A helical minibinder against a MarR family regulator

The most distinctive residue of the site was a glutamate on a target helix, its carboxylate ringed by histidine, lysine and tyrosine side chains from the binder. The target was a MarR family winged helix-turn-helix transcriptional regulator from Pseudomonadota, possibly one domain of it, and the binder had 63 residues. Every structure and every statement about binding here came from computational prediction rather than measurement.

Target sequence: MLSVTRECALLPAMKNDDLFKLICLTRPLLQEIELAVQENLIGTGLTVGMRAVLQILFLHGPMTVPSLARQLEIQRQYVQELVNRNCEEGYTARESNPAHKRSFLIALTPKGKALIGQVLDSEFANIETFSHDISHEDVLVALRVSNQILEGFRILNRRDD

Starting binder: MKALIIRLAQEAGANEEDAEEFGQIIYDHLIRKGYDENDVEEFEKRGAEYVEAFAFYYPQDFQ

Co-folded model of the target and the binder:
């Protein structure tokens, strides 16, 4: 008869092992996503940075450069450069900011909206080649668990002053 | 052609170790996608595009 102590030790280790495997998947998953995003941009004239700005504007509507920088978690100067490149190509334009007279909203032009829409549609079509077997219920569980893990690391990374 | 992509990553600001890692990842991807490394001009162009993408994603690794 196997010892009770051995069986008890295996149960917590199996749960922690699977949680560890899930956390460790994030790096290879992110790398494959990054490669796929760049591959999908070939021939469009967009860099991944230009795409990132257009996607945020597509999802959230017009916003300021500081808000874009917060969403993208990159420096304002770099976001300004990406906005300038998108504006030069006619994908974005500046709009008046009714909430704050000294700042401008960056917004998609019709040309920019059409392009990022096509890029995103192509990305979703690529995902559909493998996503049909993933149930909606499992996606909702994965979202909840992923958010719990993300919050856990954010708390761990905070300095408790 | 891997050496070419490694050099592109170094020119973009990656140190030797990071450039070898990024170069290997990009090279393996280009081969898997079916890009012909004997078409030097096209392969270099694709390599440079992927190096720029990685410089955006990992700015701490590119000076």
């Amino acid at each position: 008869m196997l010892s009770v102590t051995r069986e008890c030790a295996l149960l917590p280790a199996m749960k922690n092992d699977d949680l560890f495997k899930l956390i460790c998947l994030t790096r290879p998953l992110l790398q494959e996503i990054e490669l796929a995003v760049q591959e999908n941009l070939i021939g469009t004239g967009l860099t991944v940075g230009m795409r990132a700005v257009l996607q945020i504007l597509f999802l959230h509507g017009p916003m300021t450069v500081p808000s874009l920088a917060r969403q993208l978690e990159i420096q304002r100067q770099y976001v300004q450069e990406l906005v300038n490149r998108n504006c030069e190509e006619g994908y974005t334009a500046r709009e008046s900011n009714p909430a704050h007279k000294r700042s401008f909203l960056i917004a998609l032009t019709p040309k920019g909206k059409a392009l990022i829409g096509q890029v995103l549609d192509s990305e979703f079509a690529n995902i559909e080649t493998f996503s049909h077997d993933i149930s909606h219920e499992d996606v909702l569980v994965a979202l909840r668990v992923s958010n719990q893990i993300l919050e856990g690391f954010r708390i761990l990374n905070r300095r408790d002053d | 052609m891997k050496a070419l992509i490694i050099r592109l990553a170094q020119e973009a600001g990656a140190n030797e170790e990071d450039a070898e890692e990024f170069g290997q990842i990009i090279y393996d991807h280009l081969i898997r996608k079916g890009y012909d490394e004997n078409d030097v001009e096209e392969f270099e162009k694709r390599g440079a595009e992927y190096v720029e993408a990685f410089a955006f994603y990992y700015p701490q690794d590119f000076q």

That glutamate was the target's E39. Along the same helix lay Q38, L35, E34, Q31, L30 and R27, and nearby the target's V48, G49, A52 and Y78 formed a largely nonpolar patch. The binder met this surface mainly with its second and third helices. Each variant was compared with its parent, the best design up to that point. All changes were in the binder, and the residues they are said to touch belong to the target.

The first variant was Y50→F/D61→E. Y50, on the third helix, lay against L35, Q38 and E39 and hydrogen-bonded to the side chain and backbone of E39; loop residue D61 had no stable partner. After these changes the binder was predicted to bind more tightly, and the variant became the parent. F50 kept the same neighbors without the hydrogen bonds, E61 remained free, and the binder's E52 left the target's T47. The ring apparently sufficed, perhaps because other binder groups already satisfied E39.

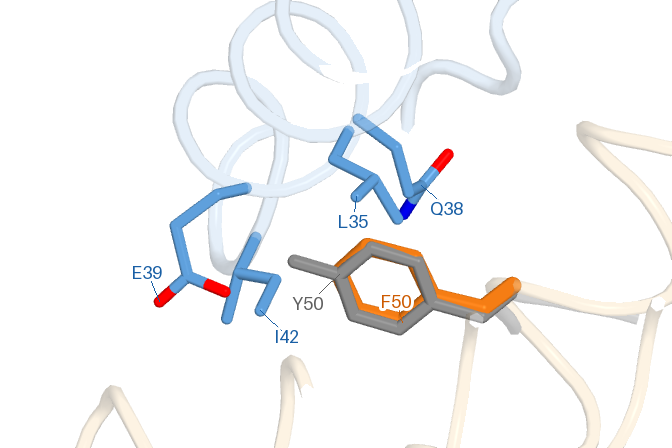
Y50→F beside target L35, Q38, E39 and I42, with the old side chain gray, the new one orange and target residues blue. In every panel, a dashed line is a polar contact in that particular model; some don't hold up in repeat predictions, and the text doesn't count them.

In I25→F/Y58→M, the second helix's I25 had rested on L35, while loop residue Y58 had touched and hydrogen-bonded to E34. Predicted binding fell far below the parent's. F25 moved to Q31 and M58 to L30, and the binder's Y35 lost its packing with the target's E39. New polar contacts with R27 and Q31 apparently did not compensate.

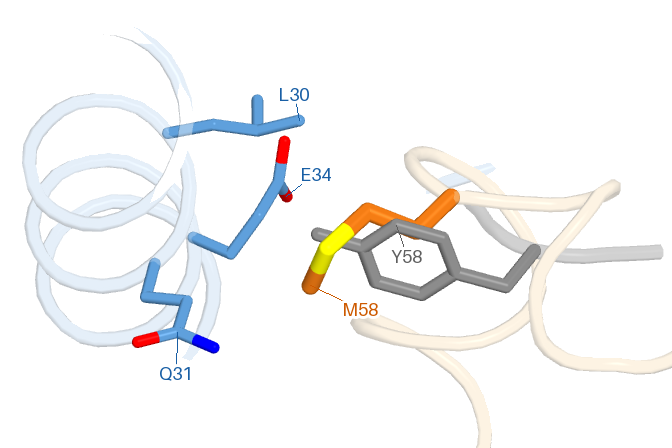
Y58→M near target L30, Q31 and E34.

K33→D/E49→M/A53→E/F54→L replaced a lysine against E39, a glutamate grazing Q38 and I42, an alanine against Q38 and V48, and a ring on L35. With these in place, computed binding dropped steeply, and the binder could not be placed reliably. An aspartate could repel E39, and a glutamate may not fit the alanine's close, partly nonpolar seat.

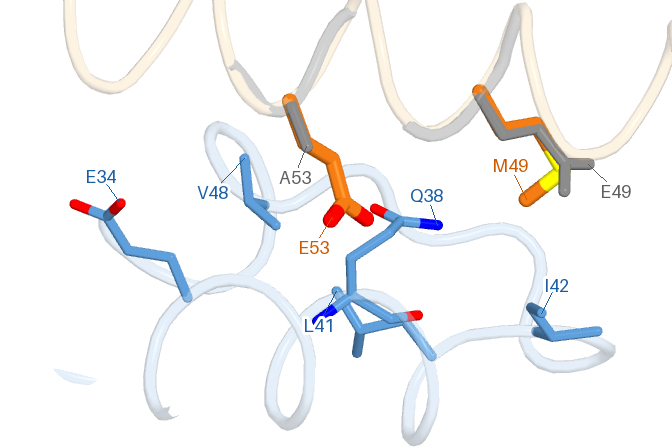
A53→E and E49→M, laid onto the parent's pose, near target Q38, I42 and V48.

I5→V/I25→T/Y57→R/Y58→F altered I5, which had no steady contact, I25 on L35, Y57 against E34 and V48, and Y58 at E34. Afterward the binder was expected to bind more tightly, and all four changes were carried forward. T25 still touched L35 and added a hydrogen bond to Q31. R57 lay along L30 and formed a salt bridge with E34, while F58 settled on L30 and Q31. The binder's D18, E21 and F22 also gained contacts at R27 or Q31. Plausibly E34 now had a charged partner and L30 a nonpolar cover, though no single change could be credited.

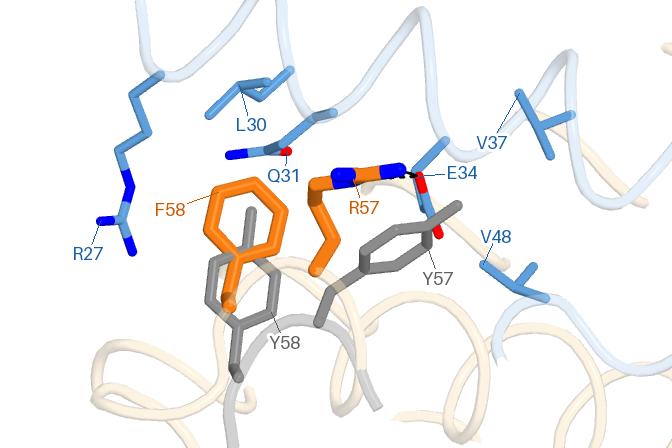
Y57→R and Y58→F near target R27, L30, Q31 and E34.

Y35→F/A53→K/F56→L/R57→H involved the binder's Y35, hydrogen-bonded to E39, A53 beside Q38 and V48, F56 on the nonpolar patch, and R57 paired with E34. Modelled binding was far down against the parent, with no trustworthy arrangement of the complex. Phenylalanine lacks the hydroxyl and histidine is mostly uncharged, so both glutamates may have lost partners.

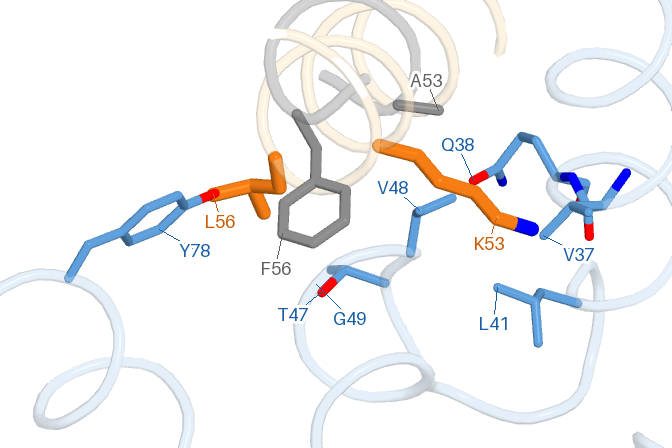
F56→L and A53→K, laid onto the parent's pose, near target Q38, V48, G49 and Y78.

In F22→L/E49→L/F56→L/E61→W, F22 had leaned on R27 and Q31, E49 had brushed Q38, F56 had covered the patch, and E61 had by now paired with R27. With this set, predicted binding declined sharply and the binder's position became uncertain. Losing both rings and a carboxylate could have loosened the hold on R27 and the patch together.

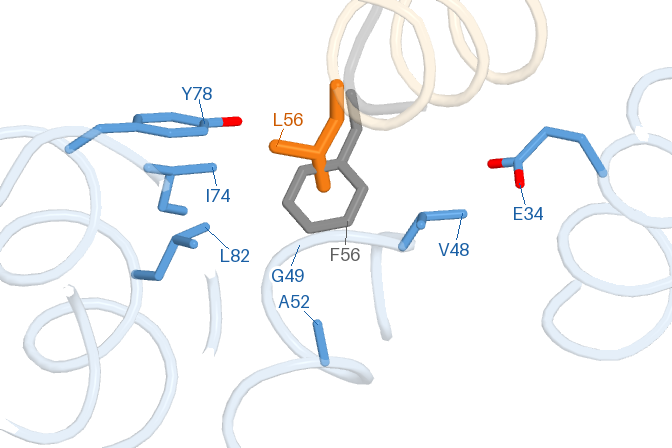
F56→L near target V48, G49, A52 and Y78.

H29→L/F54→A changed a second-helix histidine that touched L35 and hydrogen-bonded to E39, and a third-helix ring spanning Q31, E34 and L35. After this pair, the binder was predicted to bind far more loosely, and no dependable placement emerged. Leucine offers a carboxylate no hydrogen bond, and alanine probably left a hollow over L35.

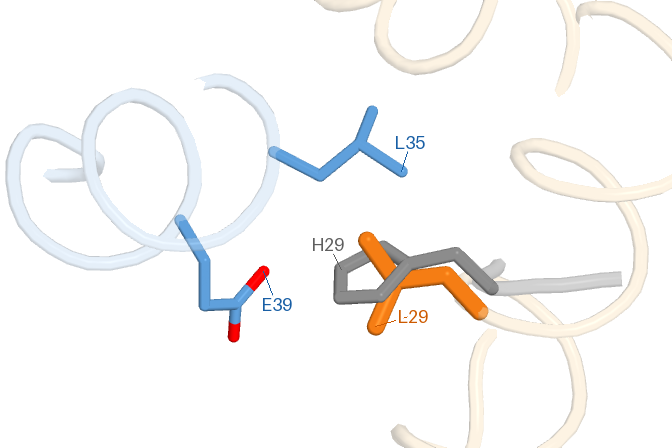
H29→L beside target L35 and E39.

D18→G/F58→I replaced an aspartate salt-bridged to R27 and the ring on L30 and Q31. Computed binding came out far beneath the parent's, with the docking unresolved. Glycine removes the charge and tends to destabilize a helix, while branched isoleucine may be a poor substitute for a flat ring.

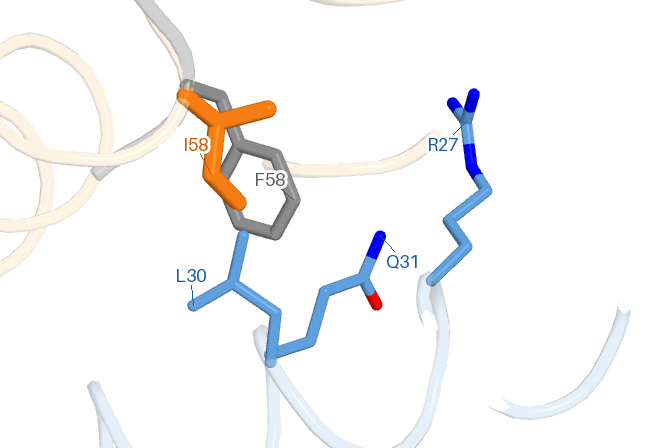
F58→I near target R27, L30 and Q31.

N15→S/E49→Q concerned a loop asparagine with no lasting contact and the glutamate that skimmed Q38. With these in place, predicted binding rose, and this variant became the parent. S15 stayed clear of the target, Q49 only grazed Q38 and I42, and the binder's E52 lost its salt bridge to the target's R85. The contacts did not explain the gain, although shedding a negative charge near an acidic helix might have helped.

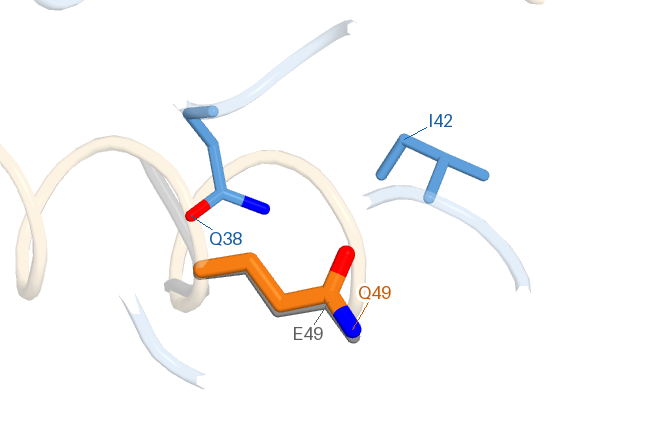
E49→Q beside target Q38 and I42.

S15→N/F58→Y restored two starting residues, where S15 had no steady partner and F58 lay on L30 and Q31. After the reversions, the binder was expected to bind much more loosely. Y58 kept those neighbors, but the binder's D18 lost R27 and its F22 lost both R27 and Q31. The added hydroxyl may have disturbed this corner, though position 15 could also have contributed.

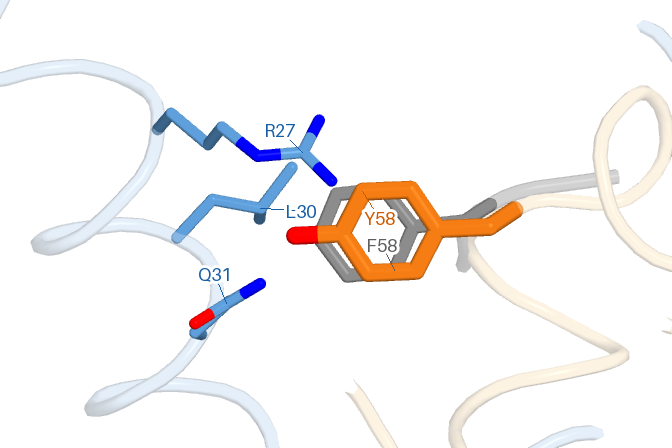
F58→Y near target R27, L30 and Q31.

In E17→H/E21→S/Y35→H/F56→Q, E17 had paired with R6, E21 with R27 and Q31, and Y35 with E39, while F56 had occupied the patch. Modelled binding was far down on the parent's, and the complex was poorly defined. The target's arginines presumably missed their acidic partners, and a polar amide is ill suited to the patch.

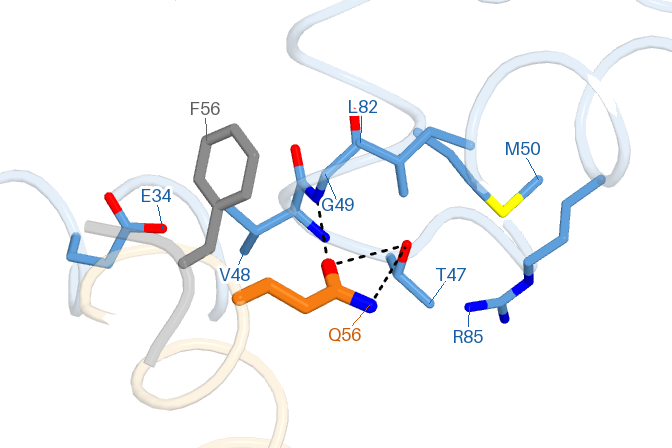
F56→Q near target V48, G49 and L82.

S15→N/D18→E/R46→L/R57→A changed the free S15, D18 bridging R6 and R27, R46 resting on I42, and R57 at L30 and E34. With these changes, predicted binding fell steeply, leaving no credible placement. Alanine cannot pair with E34, and the longer acid at 18 may have fitted the arginines less well.

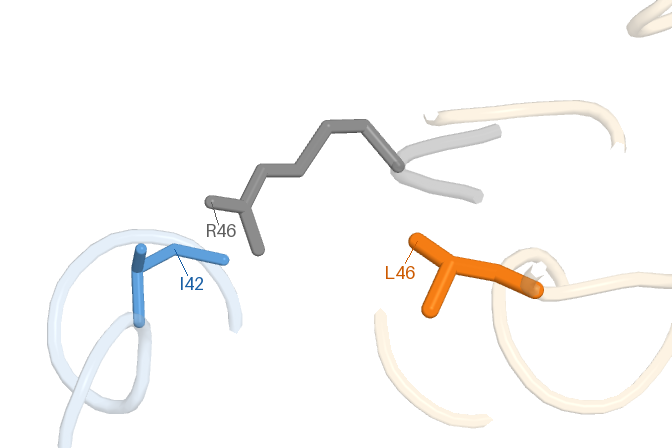
R46→L, laid onto the parent's pose, beside target I42.

E17→F/E21→R/F22→P/E52→L altered the second-helix residues facing R6, R27 and Q31, along with E52, which touched T47. Afterward the binder was predicted to bind far more weakly, and its location was in doubt. R21 would set like charges together at R27, and proline probably distorted the helix.

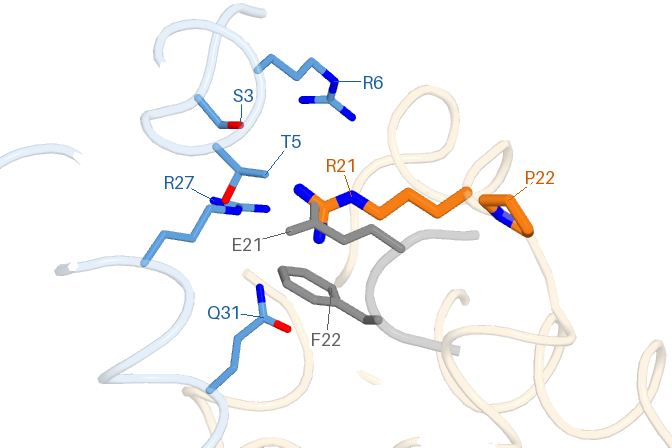
E21→R and F22→P, laid onto the parent's pose, near target R6, R27 and Q31.

E17→V/Q49→E replaced the glutamate paired with R6 and the glutamine at the edge of Q38 and I42. Computed binding was down against the parent. V17 made no steady contact, whereas E49 brushed the same residues as before. The lost salt bridge was a likely cause, but the restored charge at 49 may have shared the blame.

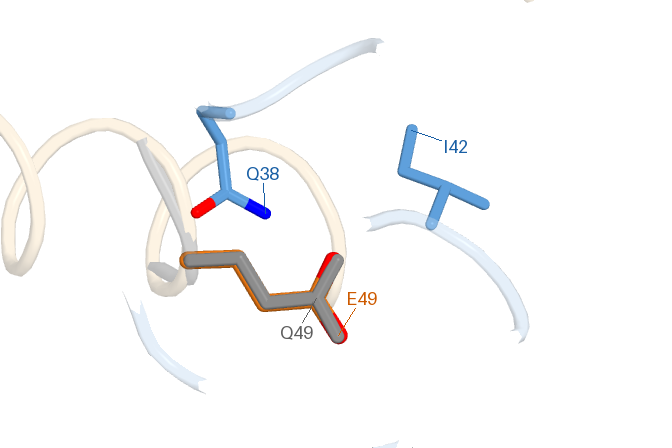
Q49→E beside target Q38 and I42.

In E17→R/Q49→W/F50→I/F58→Y, E17 had held R6, Q49 had skimmed Q38 and I42, F50 had lain along L35, Q38 and E39, and F58 had covered L30 and Q31. With these in place, predicted binding plunged and no convincing complex formed in the model. R17 could repel R6, and isoleucine probably covered less of the target helix than the ring had.

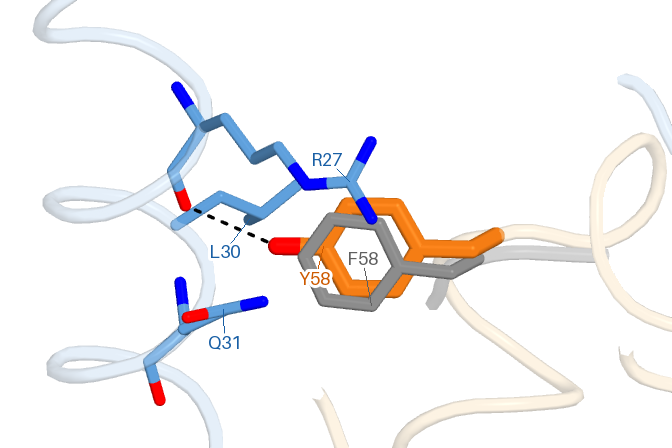
F58→Y beside target R27, L30 and Q31.

E17→V/F56→V changed the partner of R6 and the ring over V48, G49, A52 and Y78. After this pair, the binder was expected to bind far more loosely. V17 again had no stable contact, V56 reached only V48, and the binder's E52 left the target's T47. Because E17→V had cost less when paired with Q49→E, the uncovered patch probably explained much of the drop.

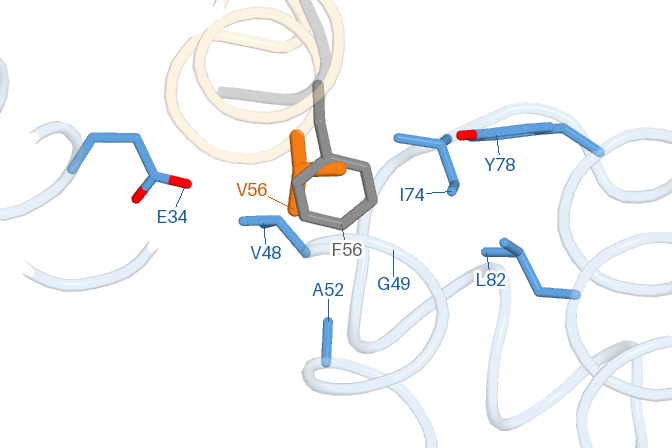
F56→V near target V48, G49, A52 and Y78.

R46→M/Q49→H involved the third helix's arginine on I42 and the glutamine lightly touching Q38 and I42. Modelled binding was far below the parent's. M46 only grazed I42, H49 only grazed Q38, and the binder shifted, pulling its T25 off the target's L35 and its Y35 off E39. These peripheral residues may have helped to position the whole interface.

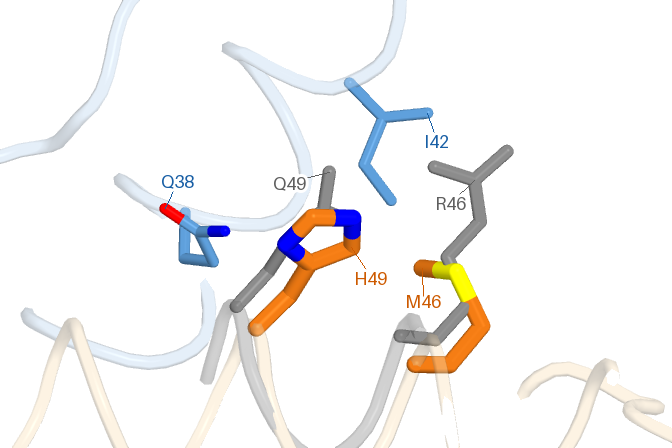
R46→M and Q49→H beside target Q38 and I42.

I26→M/F56→M/R57→Y/F58→Q replaced I26, in faint contact with L35, F56 on the patch, R57 at L30 and E34, and F58 on L30 and Q31. With this set, predicted binding fell heavily, and the binder's orientation was unsettled. Giving up the salt bridge and both phenylalanine rings probably removed too much at once.

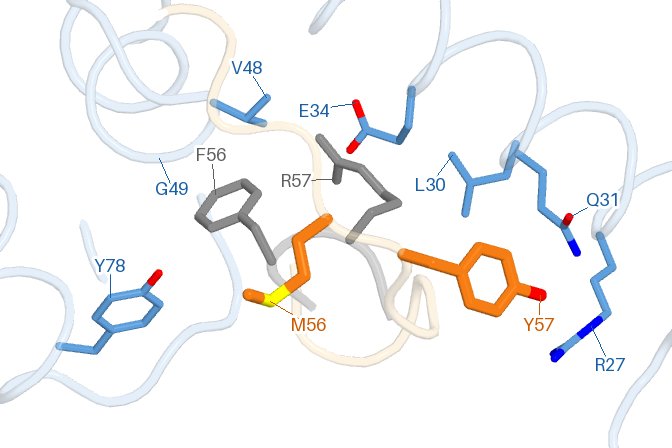
F56→M and R57→Y, laid onto the parent's pose, near target L30, E34, V48 and Y78.

The best design overall carried I5→V/N15→S/I25→T/E49→Q/Y50→F/Y57→R/Y58→F/D61→E. It was predicted to bind far better than the starting binder, through a confidently modelled interface.

Final binder: MKALVIRLAQEAGASEEDAEEFGQTIYDHLIRKGYDENDVEEFEKRGAQFVEAFAFRFPQEFQ

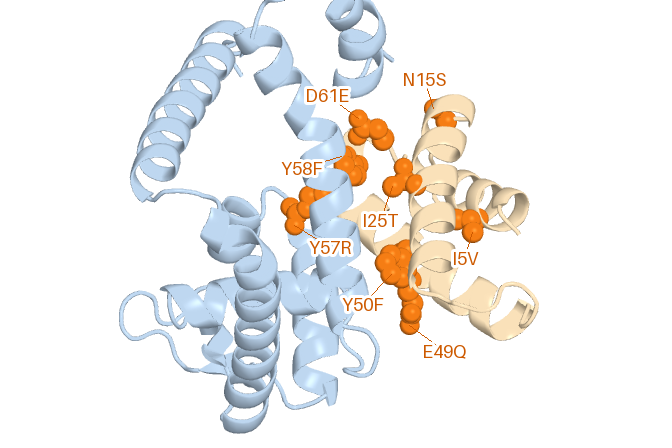
The final complex, with the target pale blue, the binder pale orange and side chains differing from the start as orange spheres.

The predictions favored a binder with an aromatic center and matched charges around it, although changes always came in groups and each assignment remains an inference. Phenylalanines at binder positions 50 and 54 covered the target's L35, one at 58 covered L30 and Q31, one at 22 met R27 and Q31, and one at 56 spanned the patch from V48 to Y78. Binder position 53 stayed small, and threonine at 25 served both nonpolar L35 and polar Q31. Acids at binder positions 17, 18, 21 and 61 answered the target's R6 and R27, arginine at 57 answered E34, and the binder's H29, K33 and Y35 surrounded E39. At the rim, the favored design held arginine at 46 and neutral glutamine at 49 beside the target's I42.

What the predictions disfavored was replacing those phenylalanines with smaller or more polar side chains, enlarging position 53, putting glycine or proline in the second helix, and stripping the target's charged residues of their partners or facing them with like charges.